Biochemist: A glutamate in a target loop sits between two arginines of our starting minibinder. The target is a putative Crp/Fnr-family transcriptional regulator from Desulfococcus.

Target sequence: MAVDLNLLEQLEMFEGLEHGDLEMVKALFNSIRVREGELLTRRGDPAQNFYIILSGNFMISFKDGKAFTLHEKGDVIGMSTMLEPFDYRGTTLALTDGEVLMAAGDKFNELLRGNARLSETIMRRLNDVIAQRRPFFNDEGASSDADSIAPEV

Starting binder: SEEDEEDRRELLIAIANPFGEMIRRAKDPDEVRSLLERASRIVSRVFGIDFEIPVEGLNIDLSQSREELAEKLLEVFREALKEKGLVDLLVLR

Predicted complex (target, then binder):
Amino acid sequence: MAVDLNLLEQLEMFEGLEHGDLEMVKALFNSIRVREGELLTRRGDPAQNFYIILSGNFMISFKDGKAFTLHEKGDVIGMSTMLEPFDYRGTTLALTDGEVLMAAGDKFNELLRGNARLSETIMRRLNDVIAQRRPFFNDEGASSDADSIAPEV
Amino acid sequence: SEEDEEDRRELLIAIANPFGEMIRRAKDPDEVRSLLERASRIVSRVFGIDFEIPVEGLNIDLSQSREELAEKLLEVFREALKEKGLVDLLVLR
């Protein structure tokens, strides 16, 4: 489905972008419906798609049973499309019916490579998300293995 | 398939964990019942089976501690894995 510019402006990832940048981003994304129980990503698969949640509750799980949930409009899934080795680090499952924006990762990367200012903004925002989620990727960090499920999302 | 067996095990464990956490945070018994029903639907869809968490058969007392209820959910998932020929769950706690 075609994506509305007003919707994109409301998302934290794209907040404050100039109109021309928003138009380029709009061209990359499609809105898709997700059913309860559908998988968006599988750990270890090549990371082909980047997603942004519009509605619904999702769970991302990692090796060793670490997991957290995502339920806020604008939460992102599939940052591995931009991170070597370009494989998904987690399995993402829809816990409810929902809706997401989806973009091909290679097209998103191509857009960013061609637009330095846009790239700086988007990558900075993605790095903030990565920092929030790093404790779930990093086995070197001290985390409780007995009681740990993802912190509040 | 044989290659998918590990993926199925990891996925079932991954499903059990967030539902256990949601149960620990649940504010009333109706929320716990709703969570168990949802978990049943998700497992059924993900694994292509007719799975239902037997709340009545487990004699679940919603006045029990939320930790005890979360542990019961994990045991139900472990038993389902055994009945479907899947391997034992990883230790999640």

How do they meet?

Structural biologist: Every structure and every conclusion about binding here is computed, not measured. That glutamate, E36, forms salt bridges with R38 and R41 in the binder's second helix, while binder I42 rests against target E36, G37, L93 and L95. From the first helix, A14 and P18 contact target M59, I15 meets target L93, and E10 pairs with target R43.

Biochemist: With that as the working design, what do the binder changes R45K and V87A do?

Structural biologist: R45 hydrogen-bonds to the backbone of target E36 and lies against G37 and the like-charged R35. V87, in a loop, has no lasting target contact. The mutant ranks worse. Its placement is uncertain, so contacts cannot tell us why.

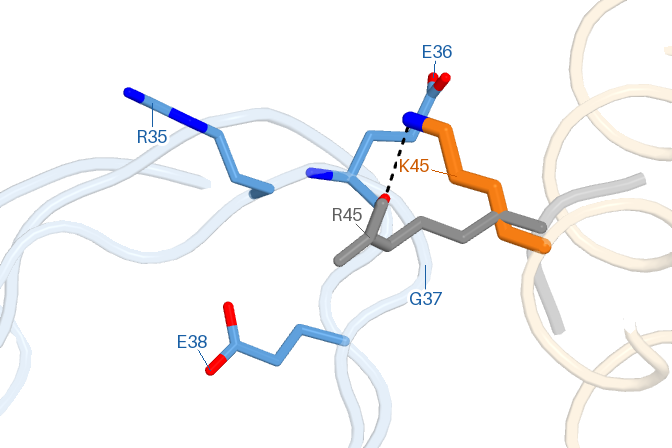
R45K near target R35, E36 and G37, with the old side chain gray, the new one orange and target residues blue. Throughout, dashed lines are the polar contacts of just the one model drawn; the discussion ignores those that don't recur across predictions.

Biochemist: What about R25L with R93E?

Structural biologist: Neither arginine, in the first helix or the tail, steadily touches the target. The pair is predicted to be harmful, and no reliable pose emerges. The binder becomes more negative, which may suit this acidic site poorly.

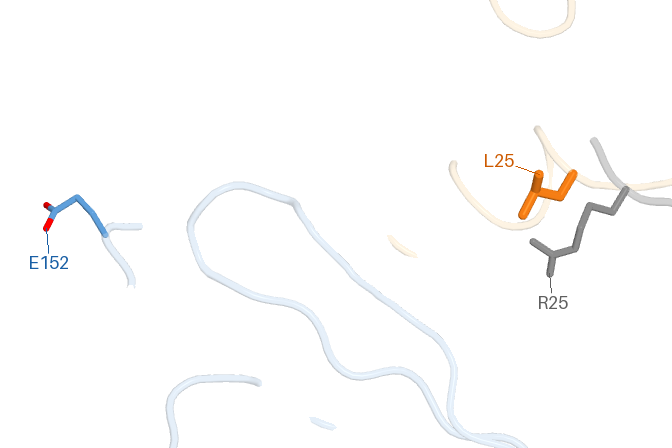
R25L with target E152.

Biochemist: And N17L with R41K?

Structural biologist: N17 rests on target I149, and R41 pairs with target E36. This mutant comes out behind in the prediction, with no dependable docking. Lysine keeps the charge but lacks arginine's broad hydrogen-bonding head, though either change could be responsible.

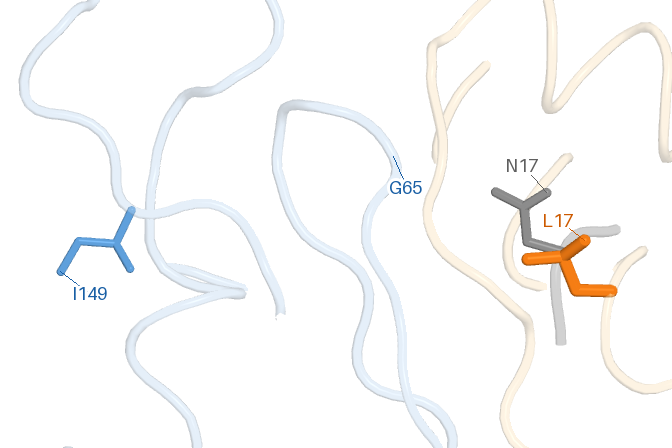
N17L near target G65 and I149.

Biochemist: How does A14Y with R93M fare?

Structural biologist: A14 sits against target M59, while binder R93 has no regular partner. Predicted binding is greatly reduced. The pose is unresolved, but I suspect a tyrosine ring needs more room than this face of the helix has.

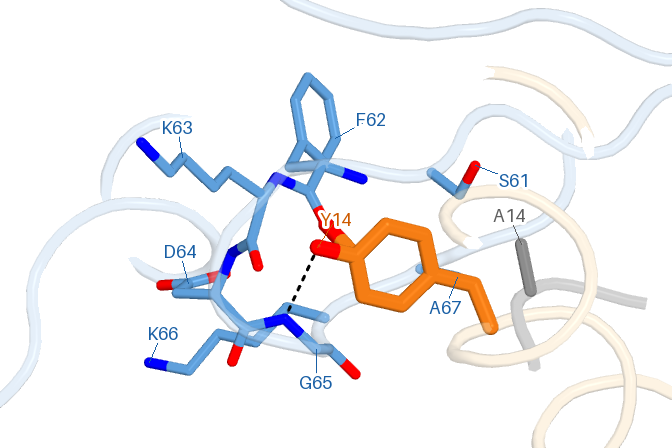
A14Y beside the target stretch from S61 to A67.

Biochemist: Suppose R38F joins R45K.

Structural biologist: Both arginines engage target E36, R38 through its side chain and R45 through its backbone. The combination is predicted to be very damaging. No trustworthy complex forms; plausibly, a ring is a poor replacement for a salt bridge here.

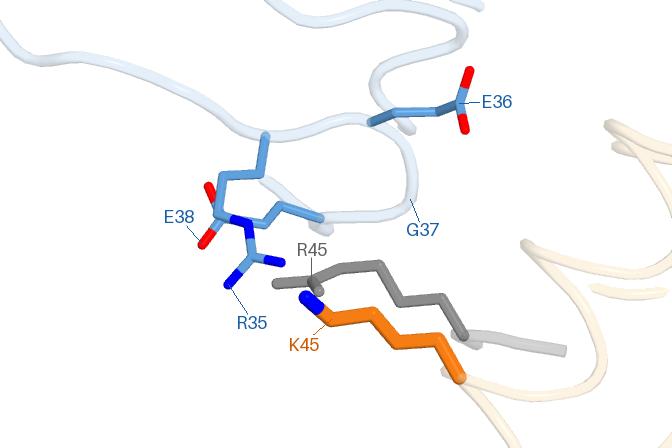
R45K near target R35, E36 and G37, with the mutant laid onto the earlier design's pose.

Biochemist: What happens with L11F and L92M?

Structural biologist: L11, in the first helix, only grazes target L39 and T91, and L92 in the tail makes no steady contact. The mutant ranks worse. Both positions stay hydrophobic, and without a firm pose the cause remains open.

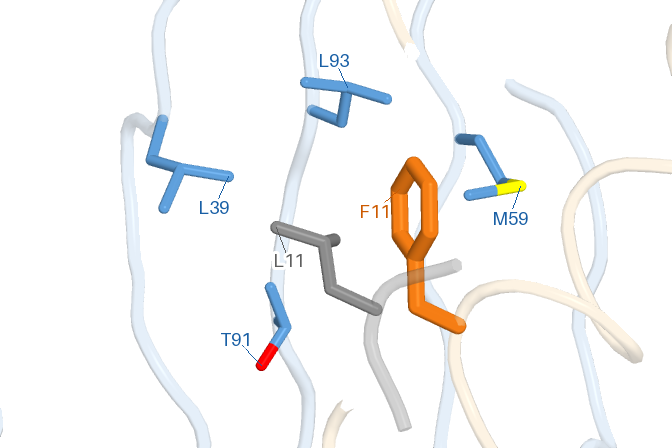
L11F near target L39, M59, T91 and L93.

Biochemist: And F19I with R93E?

Structural biologist: F19, also in the first helix, brushes target L95, whereas binder R93 holds nothing consistently. Predicted binding is reduced, and the docking is unclear. Losing the ring might disturb the binder's own packing, but the charge reversal could matter too.

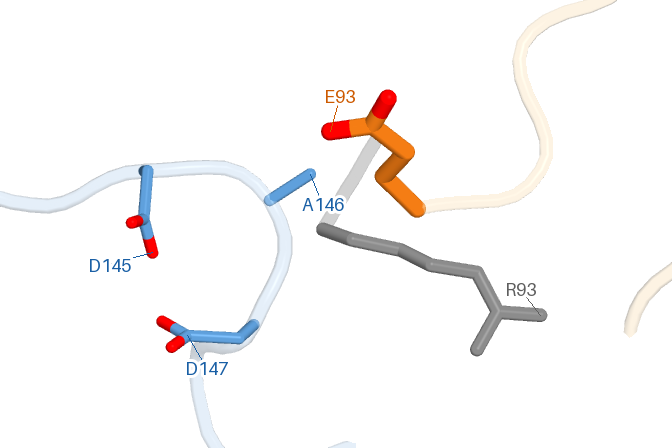
R93E near target D145, A146 and D147.

Biochemist: What does R38Y with R45E give?

Structural biologist: This replaces both the salt bridge to target E36 and the arginine bonded to its backbone. It comes out far behind in the prediction. There is no credible pose to inspect, but removing positive charges and adding a carboxylate near E36 is a likely liability.

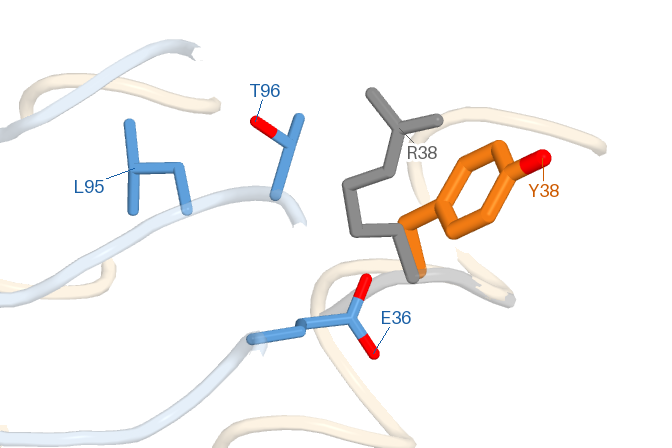
R38Y near target E36, L95 and T96, with the mutant laid onto the earlier design's pose.

Biochemist: How about F19V with R45Q?

Structural biologist: F19 lightly touches target L95, and R45 lies along target R35 to G37. Together the changes are predicted to be severely harmful, leaving the placement in doubt. Valine fills less space and glutamine carries no charge; their effects cannot be separated.

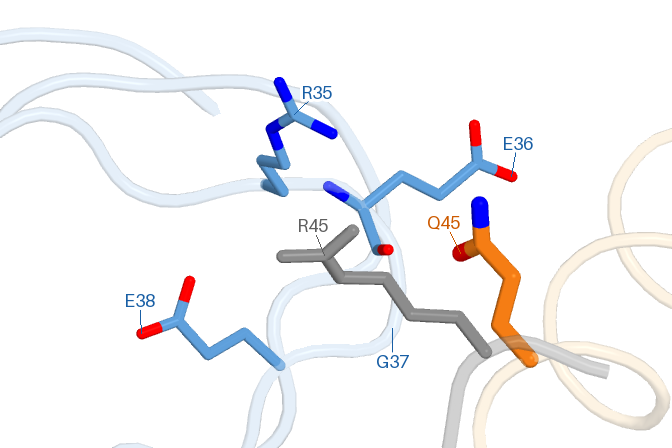
R45Q near target R35, E36 and G37.

Biochemist: And R45K with R78D?

Structural biologist: R45 has those same loop contacts, while R78, in the third helix, has no steady ones. Predicted binding is essentially unchanged, so the working design stays. K45 keeps the backbone bond to target E36 and the contact with G37. The pose shifts: A14 leaves target M59 and bonds through its backbone to target S61, and P18 reaches target A67. Lysine can apparently serve at 45, so its companions may explain the earlier losses.

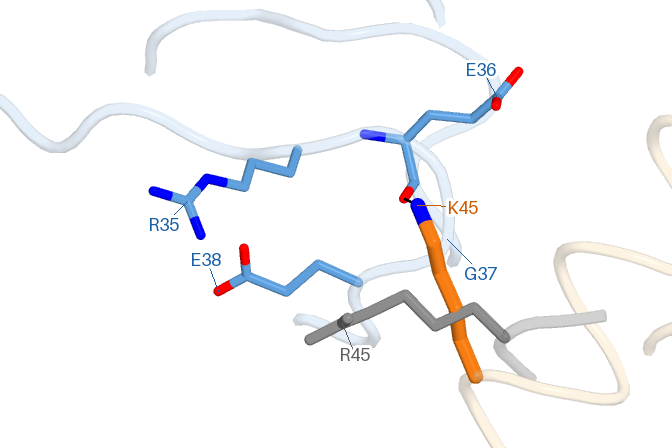
R45K beside target R35, E36, G37 and E38.

Biochemist: What about R24Q with I42N?

Structural biologist: R24, in the first helix, has no stable target partner, but I42 nestles among target E36, G37, L93 and L95. The mutant ranks far worse and has no convincing pose. A polar amide is probably a poor cover for two leucines, although I42N is not isolated.

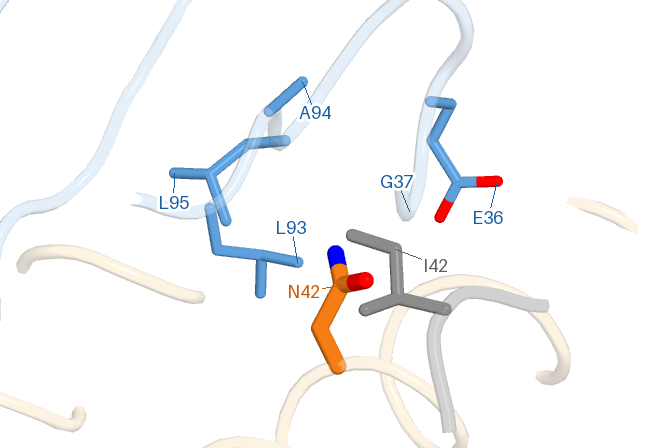
I42N near target E36, G37, L93 and L95.

Biochemist: What do M22F and L73F do?

Structural biologist: Neither M22 in the first helix nor L73 in the third steadily contacts the target. The pair is predicted to be helpful and becomes the working design. The pose moves, yet neither phenylalanine gains a lasting contact, so the interface offers no direct explanation. The rings may alter how the binder's helices pack.

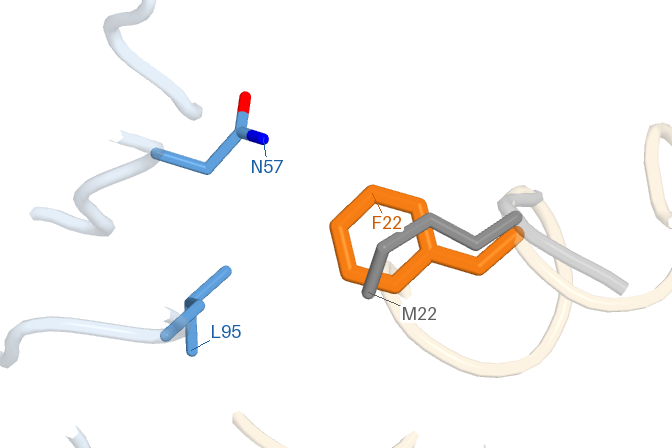
M22F near target N57 and L95, with the old binder laid onto the new pose.

Biochemist: On that background, what about D7R with L74I?

Structural biologist: D7 in the first helix and L74 in the third both lack regular target contacts. The changes are predicted to be harmless but bring no clear gain, and are not kept. R7 forms a salt bridge with target D45 and a backbone hydrogen bond with target R42. Binder L11 also meets that arginine, and F22 and R25 reach target I149. Repulsion between R7 and target R42 may offset these additions.

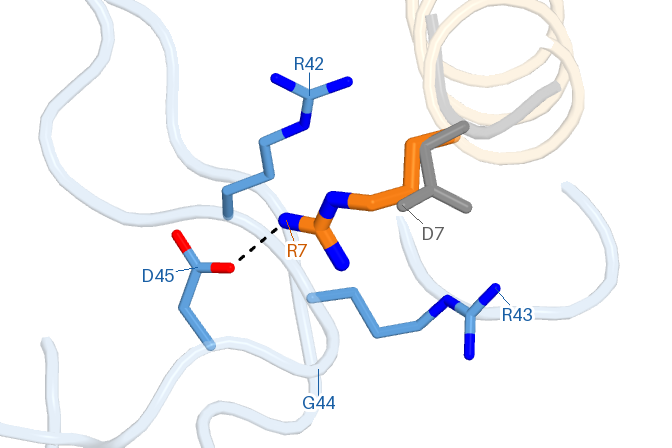
D7R near target R42, R43 and D45, with the old binder laid onto the new pose.

Biochemist: And P18Q with R45K?

Structural biologist: P18 rests on target M59, while R45 bonds to the backbone of target E36, touches G37 and sits close to R35. Predicted binding is greatly improved, and both changes enter the working design. Q18 contacts target M59 and T69; K45 keeps the loop contacts without the close approach to R35. As the pose shifts, E10 reaches target K63 and nears D64, I13 meets target G65, and I42 leaves target G37. Glutamine restores the backbone NH that proline lacks, perhaps regularizing the helix, though the credit belongs to the pair.

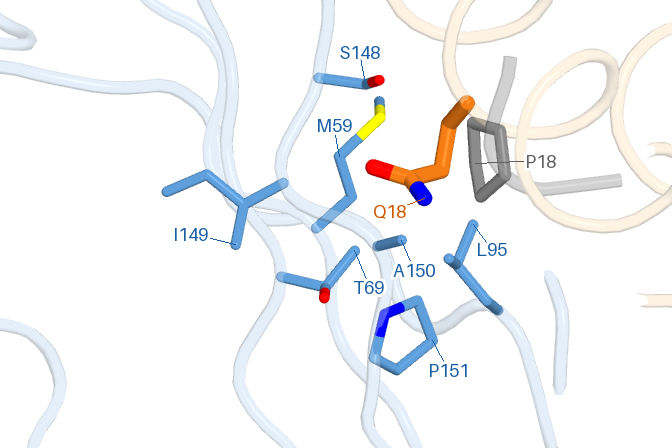
P18Q near target M59, T69, S148 and I149.

Biochemist: What happens with E10P and R93D?

Structural biologist: E10 pairs with target R43, touches K63 and D64, and bonds to the backbone of D64 despite their like charges. Binder R93 still has no steady partner. The pair is predicted to be tolerated, ranking about level, and the working design stands. P10 retains only the K63 contact, and D93 gains none. Losing an attraction and a repulsion together may roughly balance.

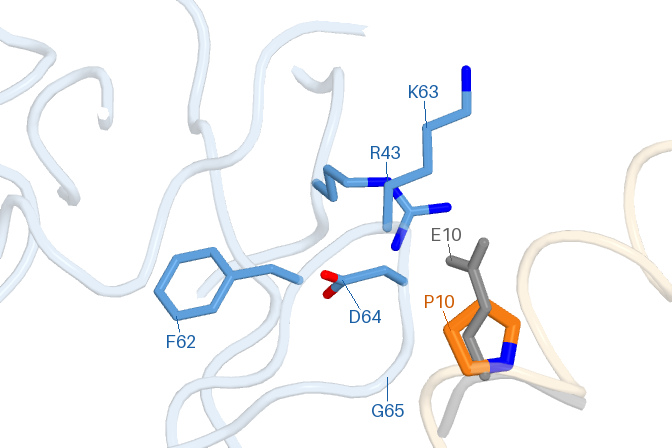
E10P near target R43, K63 and D64.

Biochemist: How does A14M with R38F do?

Structural biologist: A14 lies on target M59. R38 pairs with target E36 and now also bonds to the backbone of target L95. The mutant falls far behind in the prediction, with no reliable placement. That echoes the other mutants with bulk at 14 or a ring at 38, and either could be at fault.

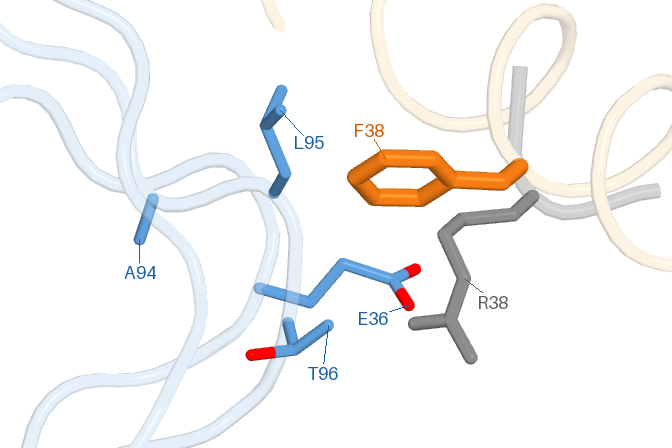
R38F near target E36, L95 and T96, with the mutant laid onto the earlier design's pose.

Biochemist: And R38L with Q64R?

Structural biologist: R38 holds target E36 and the L95 backbone, while binder Q64, in a loop, has no consistent contact. This is predicted to be advantageous, and both changes are carried forward. L38 lies against target E36 and P151, while R64 finds no steady partner. Q18 leaves target T69 for A67, hydrogen-bonding to its backbone and to target S148. So the salt bridge at 38 seems dispensable here, and the aromatics may have been the wrong shape.

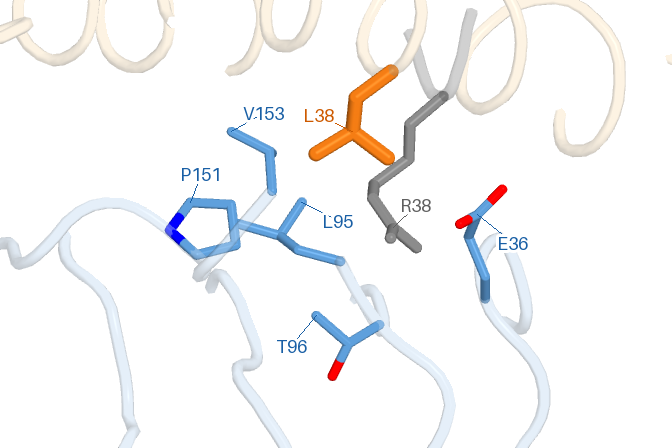
R38L near target E36, L95, P151 and V153.

Biochemist: What about E21K with L38R?

Structural biologist: E21, in the first helix, touches the like-charged target D145, and L38 contacts target E36 and P151. The mutant ranks worse and is not kept. K21 forms a salt bridge with D145, and R38 recovers its former bonds, but Q18 returns to target T69 and loses target A67 and S148. Since binder R64 is still present, this hints that leucine at 38 supports the glutamine's hydrogen bonds, though E21K may contribute.

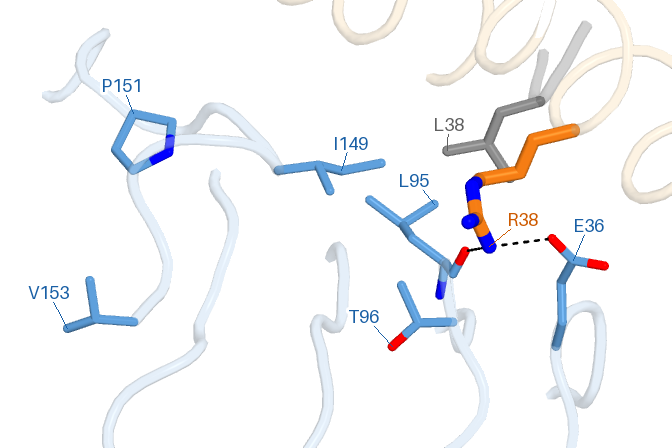
L38R near target E36, L95, I149 and P151.

Biochemist: Which design is best overall?

Structural biologist: The one carrying P18Q, M22F, R38L, R45K, Q64R and L73F. It ranks far better than the start, with a confidently predicted interface.

Final binder: SEEDEEDRRELLIAIANQFGEFIRRAKDPDEVRSLLELASRIVSKVFGIDFEIPVEGLNIDLSRSREELAEKFLEVFREALKEKGLVDLLVLR

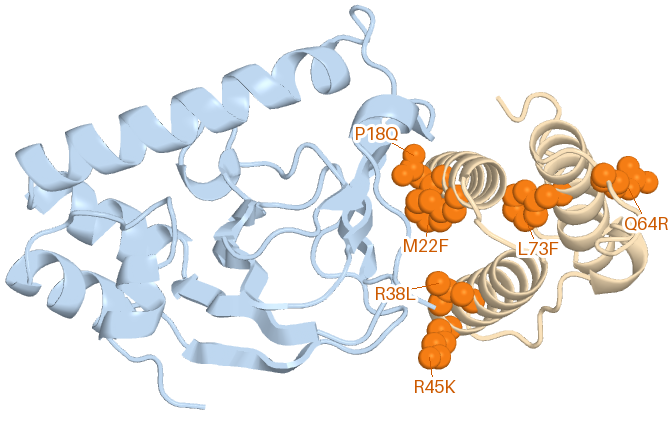
The whole final complex, with the target pale blue, the binder pale orange and side chains that differ from the start as orange spheres.

Biochemist: So what does this target want from a binder?

Structural biologist: The predictions favor two helices that combine hydrophobic cover with selected polar contacts. On the first, they favor a small A14 against target M59 and G65, I15 on target L93, and Q18 bonding to target A67 and S148. An aromatic F22 fits among target T69, L95 and I149 to P151, while R25 bonds to the backbone of target D145 and S148.

On the second, they favor positive R41 and K45 pairing with target E36, aliphatic L38 against target P151, and hydrophobic I42 and V46 over target L93, with I42 also covering L95.

Since the changes come in pairs, the cautions are inferences. The predictions disfavor mutants with bulk at binder position 14, a smaller residue at 19, an aromatic at 38, a polar residue at 42 or no positive charge at 45. Nor do they automatically reward extra salt bridges, which appear to matter less than how the helices sit as a whole.